The starting design was a 76-residue helical minibinder that lay with its second and third helices, and the loop between them, against 4745_t:CDS:1, a protein from Acaulospora morrowiae.

The target's sequence: MQRVYPMEELSPTISLVIDHYGYSEDFFKLRSLWKTLSSDPRIKLNLNHHNSYIEALCRCKAFNQAVSVFLDDFLRKKIKPSLRTLLSIITPLRAANKKLLETNLLEFVEKTWPDVHNEFYKHDFAENKPKK

The starting binder's sequence: MSFLERAARALRALIRAARRAPSPGIARALRRILSETYRENGADPAEFGFDSQSLEELVGFAEDVLYAVQQQLRRQ

A model of the two together, with the target as the first chain:
Amino acid sequence: MQRVYPMEELSPTISLVIDHYGYSEDFFKLRSLWKTLSSDPRIKLNLNHHNSYIEALCRCKAFNQAVSVFLDDFLRKKIKPSLRTLLSIITPLRAANKKLLETNLLEFVEKTWPDVHNEFYKHDFAENKPKK
Amino acid sequence: MSFLERAARALRALIRAARRAPSPGIARALRRILSETYRENGADPAEFGFDSQSLEELVGFAEDVLYAVQQQLRRQ
Repeated sequence: MQRVYPMEELSPTISLVIDHYGYSEDFFKLRSLWKTLSSDPRIKLNLNHHNSYIEALCRCKAFNQAVSVFLDDFLRKKIKPSLRTLLSIITPLRAANKKLLETNLLEFVEKTWPDVHNEFYKHDFAENKPKK
Repeated sequence: MSFLERAARALRALIRAARRAPSPGIARALRRILSETYRENGADPAEFGFDSQSLEELVGFAEDVLYAVQQQLRRQ
């Protein structure tokens, strides 16, 4: 096995800095950081980094950007979102009463990742499932 | 009046105008003020692809930026 993965992995540090800008609500620094990280070929951004970025955008009340990241980045980067990824944006959208954004996002997920969409509906149904 | 105050006013007016009567002129004005706002905040606007966004996408992005600018003004 010659080389499987870049030797410079900054995974935990990247998430911490993203989280910092989210909690401080520094939208422009958050966006600039993400653009820098996304543009550097030595940096491999994983699903957890994308989840952190979406959560940070939602803390900045940047819901349109958070949805745009979900719609554009995952297909382009060939990263499959998880149920946790979808919940990380759906929960804040619902809390902020962003029905149109939520509907558009769920329709896109249904068409693009129907298995993730099915997991989401099972999750919602389980939360409201009557107990016997 | 500061740049951030002018940007907030321009963003608010352009968002309202885009929703009432969308036009290519409003899209161009949104791209201009978004680019200037990013530049004023130390970000290179060319890296964020405003030219390829539809008017609907620009309006959504402008709403997020307007909120961010308003928060900066509250902190000053």

Both helices gathered around the target's Phe27 and Phe28. The loop reached the target's Arg31 and Lys35, and helix 3 also ran along target residues Cys60 to Gln65. All structures and changes in binding here were computed, not measured. Each design was built on the best one so far, which we'll call the baseline.

The first design changed Tyr38 to Ile and Phe61 to Gln. Tyr38, in helix 2, had touched both target phenylalanines and hydrogen-bonded to Arg31, while Phe61, in helix 3, had rested on the target's Gln65. Predicted binding was worse than the baseline's. Ile38 kept only Phe28, and Gln61 hardly reached the target, so either loss could have mattered.

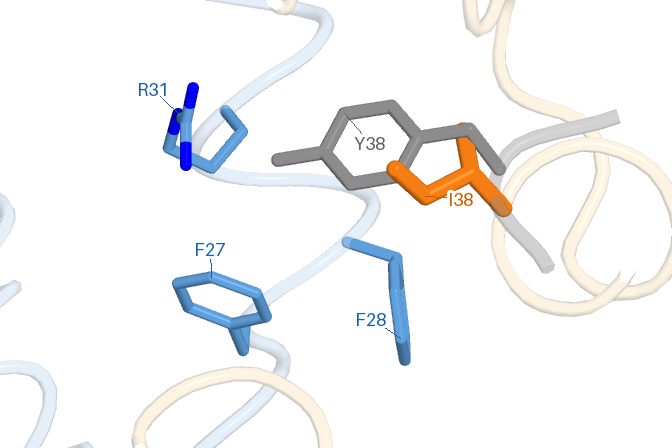
Tyr38 to Ile, with the old side chain gray, the new one orange, and the target's Phe27, Phe28 and Arg31 blue. Each close-up shows one of several predicted models, with close polar atoms joined by dashes; some don't hold up in repeat predictions, and the text doesn't count them.

Next came Tyr67 to His, in helix 3, where the tyrosine had lain against the target's Cys60 and Lys61. The computed verdict was an impaired binder. Histidine held only Lys61, suggesting that the smaller ring covered too little of this patch.

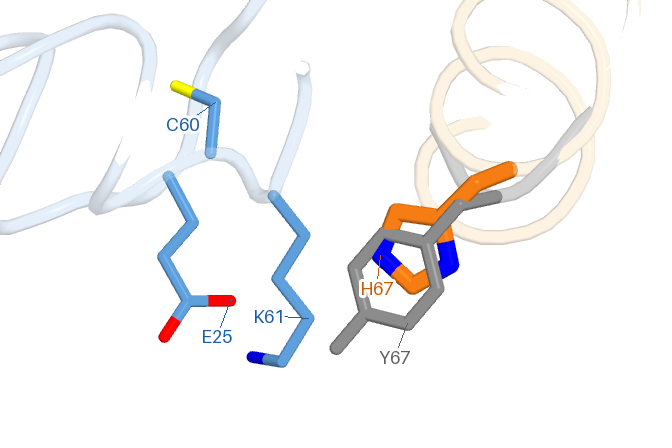
Tyr67 to His, beside the target's Glu25, Cys60 and Lys61.

Then Ala43 went to Tyr and Val65 to Phe. The loop alanine had grazed the target's Ser32, and the helix 3 valine had sat against Phe27 and Phe28. With both replacements, predicted binding fell sharply. No reliable placement on the target emerged; crowding by either new ring was a possible cause.

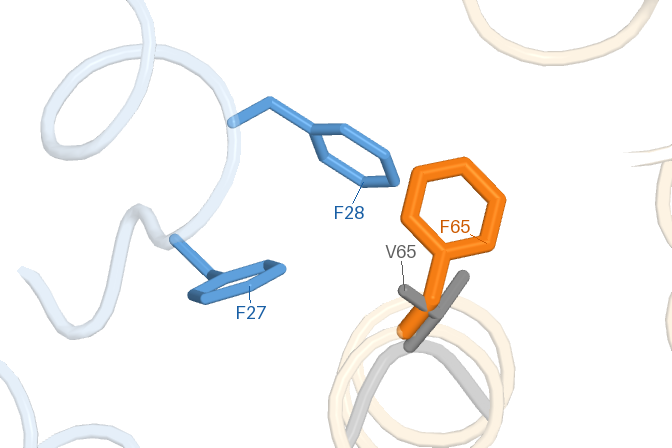
Val65 to Phe, with the target's Phe27 and Phe28.

Another design paired Ala43 to Gln, near the target's Ser32, with Tyr67 to Leu, over its Cys60 and Lys61. Binding was predicted to be far worse than the baseline's. The binder's position was uncertain, leaving no contacts to explain why.

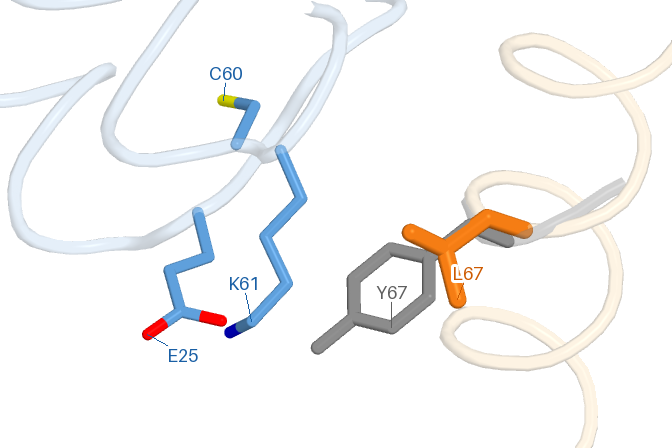
Tyr67 to Leu, near the target's Glu25, Cys60 and Lys61.

What about Tyr38 to Leu with Ala68 to Ser, in helix 3? Both old residues had touched the target's two phenylalanines, and the tyrosine had bonded to Arg31. The prediction was a weaker binder. Ser68 kept both rings, but Leu38 held only Phe28. Elsewhere, the binder's Phe61 gained Phe27 and its Gln72 lost Phe28. Losing the tyrosine, or putting a hydroxyl on a greasy surface, may have been responsible.

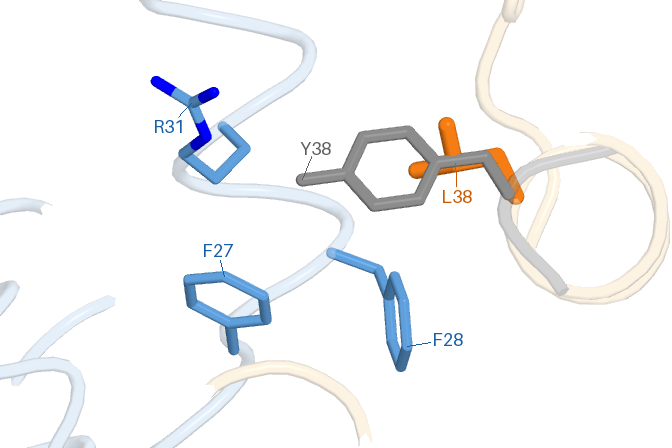
Tyr38 to Leu, with the target's Phe27, Phe28 and Arg31.

Val65 to Met came alone, again altering a contact with the target's Phe27 and Phe28. Predicted binding stayed about level, and the baseline stood. Methionine touched only Phe28, and the binder's Gln72 lost that ring, so the site apparently tolerated a flexible hydrophobic chain without profiting from it.

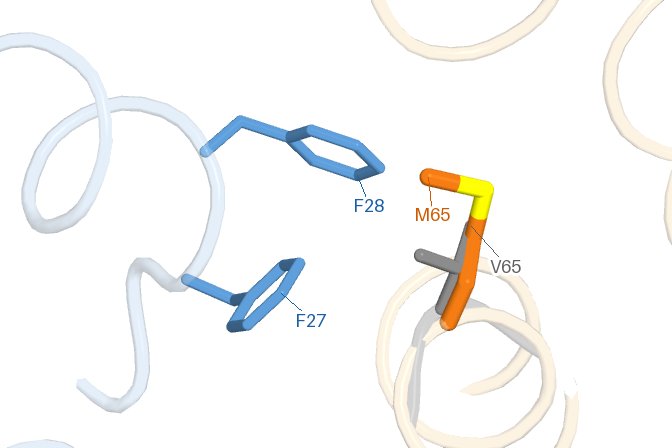
Val65 to Met, beside the target's Phe27 and Phe28.

Back in the loop, Ala43 to Met replaced the methyl group that had just brushed the target's Ser32. Modelled binding was better than the baseline's. Methionine lay across the target's Phe28, Arg31 and Ser32, probably filling space that alanine could not reach. This design became the baseline.

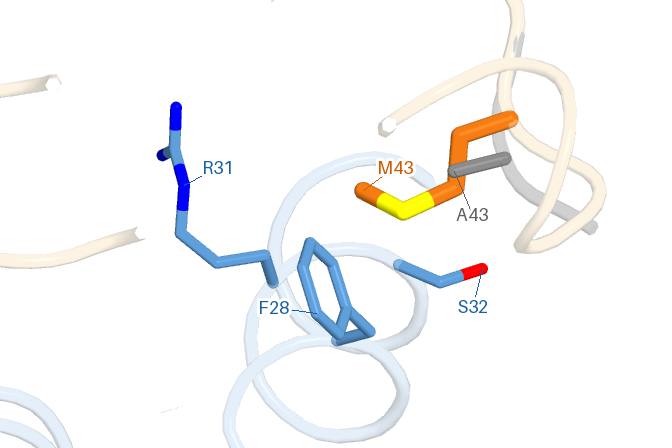
Ala43 to Met, with the target's Phe28, Arg31 and Ser32.

In helix 3, Gly60 went to Ser and Asp64 to His. The glycine's backbone had hydrogen-bonded to the target's Asn64. The aspartate had touched the target's Ala62 and bonded to Asn64 and the backbone from Phe63 to Gln65. The computed verdict was a badly impaired binder, with no dependable pose. A carboxylate suits a run of backbone amides, and histidine likely could not stand in, though the serine may have contributed.

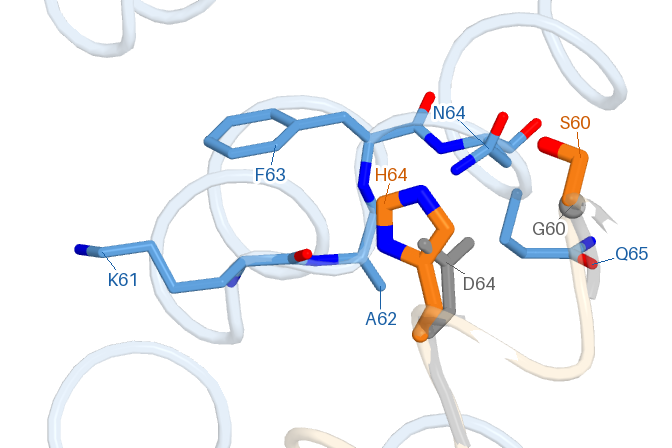
Asp64 to His and Gly60 to Ser, laid onto the earlier pose beside target residues Lys61 to Gln65.

Glu47 to Phe altered a loop residue that had leaned on the target's Lys35 and bonded to it through the backbone. Predicted binding dropped steeply. Both contacts survived, while the binder's Asp64 gained contact with the target's Gln65 and lost its bond to Phe63. Those shifts explained little; perhaps a negative charge near the lysine mattered.

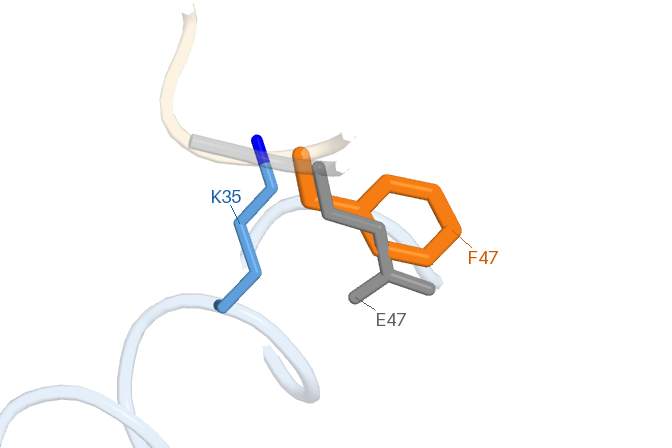
Glu47 to Phe, beside the target's Lys35.

Tyr38 to Lys came with Phe48 to Met. The tyrosine had touched the target's Phe28 and bonded to Arg31, and the loop phenylalanine had covered Arg31 and Lys35. Expected binding was far poorer than the baseline's, and no trustworthy arrangement was found. Lysine may have repelled the arginine, but two rings were also lost at once.

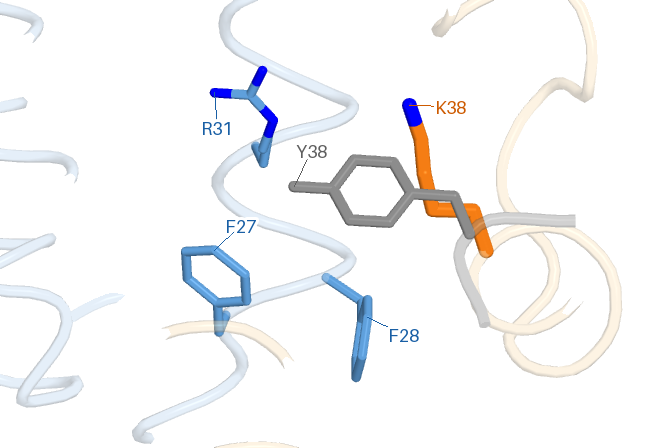
Tyr38 to Lys, near the target's Phe27, Phe28 and Arg31.

Met43 to Asn exchanged the side chain spanning the target's Phe28, Arg31 and Ser32. The result was a poorer predicted binder. Asparagine only hydrogen-bonded to Ser32, and the binder's Val69 lost Phe28. The polar bond apparently did not repay the lost packing.

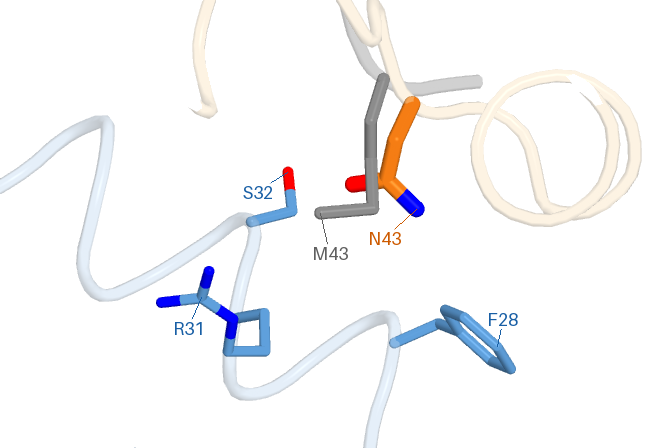
Met43 to Asn, with the target's Phe28, Arg31 and Ser32.

Then Gly25 went to Glu and Phe48 to Tyr. The glycine, in helix 2, had made no lasting contact, and the ring had rested on the target's Arg31 and Lys35. Predicted binding went up, and both replacements joined Met43 in the baseline. Tyr48 kept the same partners and the binder's Glu25 stayed clear of the target, so the contacts did not explain the gain.

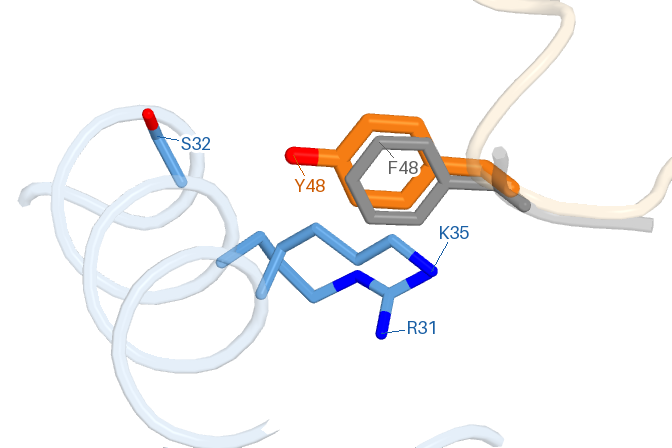
Phe48 to Tyr, beside the target's Arg31, Ser32 and Lys35.

Gly60 to Tyr and Asp64 to Asn revisited the pair that held the target's Asn64 and the backbone around it. Predicted binding was much worse than the baseline's, with no settled pose. Asparagine has nearly aspartate's shape, which hinted that the charge mattered, although a bulky ring in place of glycine could also have done the damage.

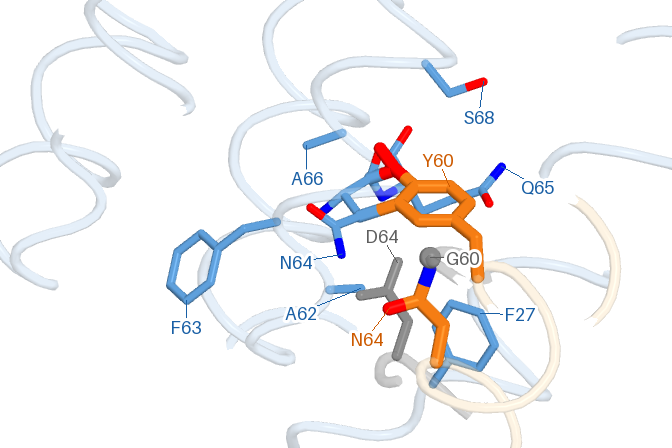
Asp64 to Asn and Gly60 to Tyr, with target residues including Phe27 and Ala62 to Gln65.

Over in helix 1, Arg16 to Glu reversed a charge that had no regular partner on the target. The computed verdict was a roughly equivalent binder, and the replacement was not kept. Glu16 also stayed off the interface, which probably explained the indifference, although the binder's Tyr67 gained a hydrogen bond to the target's Glu25.

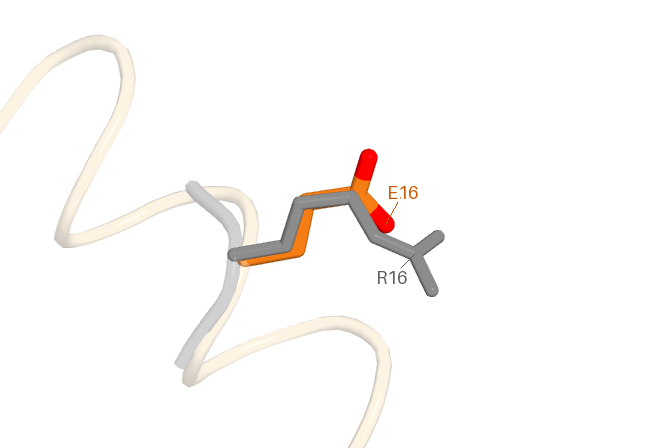
Arg16 to Glu, with no target residue near enough to draw.

Next, Tyr48 went to Asp and Glu63 to Gln. The tyrosine had lain on the target's Arg31 and Lys35, and the helix 3 glutamate had bonded to its Asn64. Modelled binding went down a long way. Yet Asp48 formed salt bridges with both basic residues, while Gln63 only skimmed Asn64. Salt bridges compete with water, and these may not have made up for the lost ring and hydrogen bond.

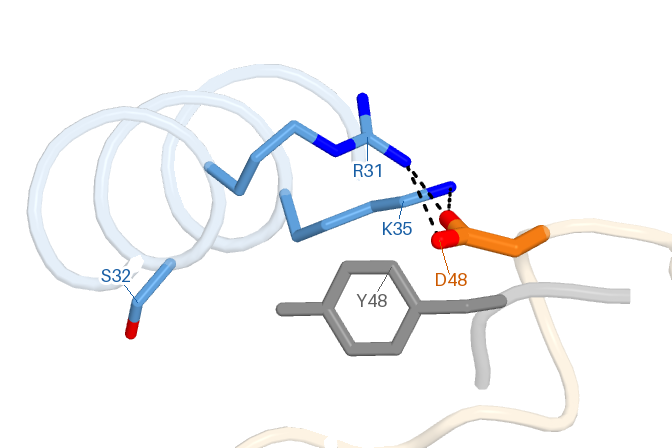
Tyr48 to Asp, with the target's Arg31, Ser32 and Lys35.

Near the end of helix 3, Gln72 to Trp came with Arg75 to Asn. The glutamine had touched the target's Phe28, and the arginine had bonded to the backbone of its Ser24. Binding was predicted to be far below the baseline's. Neither new residue kept hold of the target; perhaps tryptophan fitted poorly and asparagine was too short.

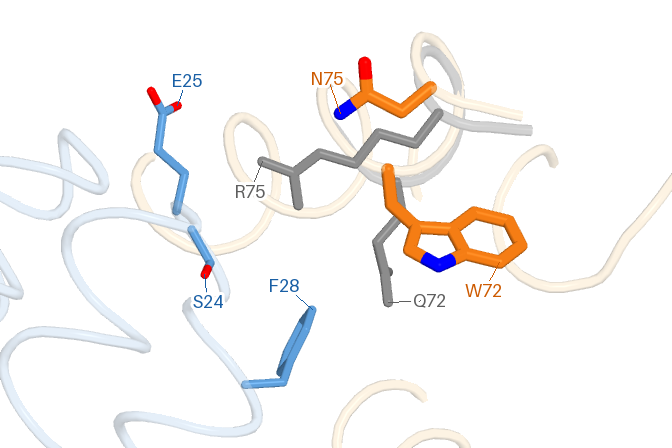
Arg75 to Asn and Gln72 to Trp, near the target's Ser24, Glu25 and Phe28.

Arg19 to Glu was paired with Phe61 to Leu. The arginine, in helix 1, had stood clear of the interface, while the ring had touched the target's Gln65 and Ser68. The prediction was an improved binder, and both replacements entered the baseline. Glu19 found no stable partner, and Leu61 kept Gln65. The binder's Asp64 gained contact with Phe27 and a hydrogen bond to Gln65, while its Glu47 and Tyr48 lost packing against Lys35 and Arg31, respectively. Leucine may have let helix 3 settle, but the charge reversal could also have helped.

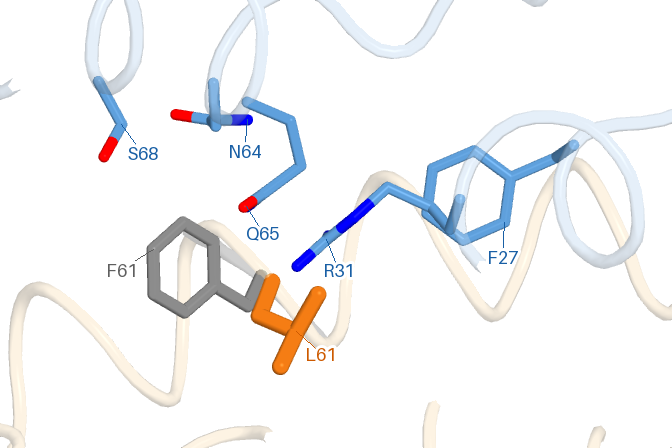
Phe61 to Leu, with the target's Phe27, Arg31, Asn64, Gln65 and Ser68.

Asp64 to Leu changed only the residue that had nestled against the target's Phe27 and Ala62 and bonded along Phe63 to Gln65. Predicted binding fell heavily, and the binder could not be placed with confidence. Leucine's side chain cannot hydrogen-bond, which supported the idea that this site needed the carboxylate.

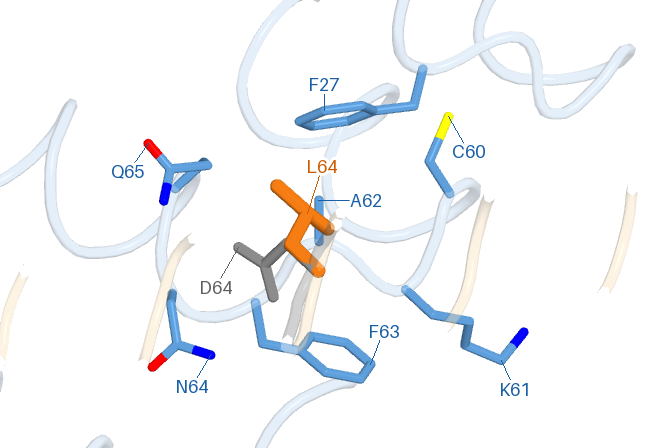
Asp64 to Leu, laid onto the earlier pose beside the target's Phe27 and Cys60 to Gln65.

So the best design overall carried Arg19 to Glu, Gly25 to Glu, Ala43 to Met, Phe48 to Tyr and Phe61 to Leu. Its interface was modelled with confidence, and it was predicted to bind far better than the start.

Its sequence: MSFLERAARALRALIRAAERAPSPEIARALRRILSETYRENGMDPAEYGFDSQSLEELVGLAEDVLYAVQQQLRRQ

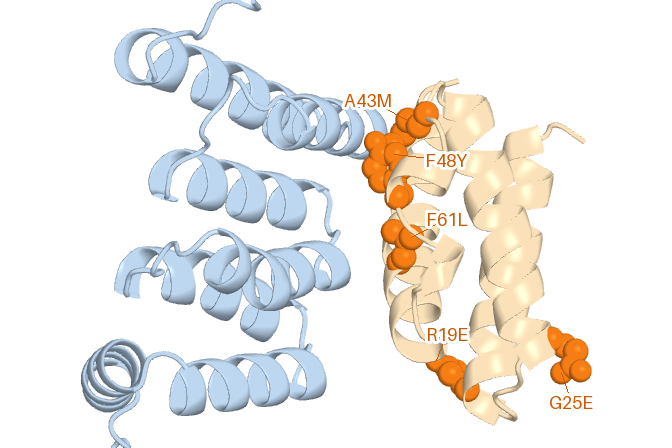
The final complex, with the target pale blue, the binder pale orange, and side chains that differ from the start as orange spheres.

What, then, did this target want? The predictions favored close packing around its Phe28, supplied by the binder's Thr37, Tyr38, Asn41, Val65, Ala68, Val69 and Gln72. They favored a long, flexible, nonpolar chain at 43, where methionine was the only gain traced to a single replacement. Against the target's Phe63 to Gln65 they favored Asp64, flanked by Gly60, a hydrophobic residue at 61 and Glu63. Near its Lys35 they preferred an acid at 47 and an aromatic ring at 48, while the binder's Tyr67 and Arg75 held the edges.

Above all, the predictions argued against giving up Asp64 or Glu47. They also disfavored shrinking Tyr67 or putting a short polar residue at 43. On the evidence of paired replacements only, they warned against removing the rings at 38 and 48, or adding bulky ones at 60, 65 and 72.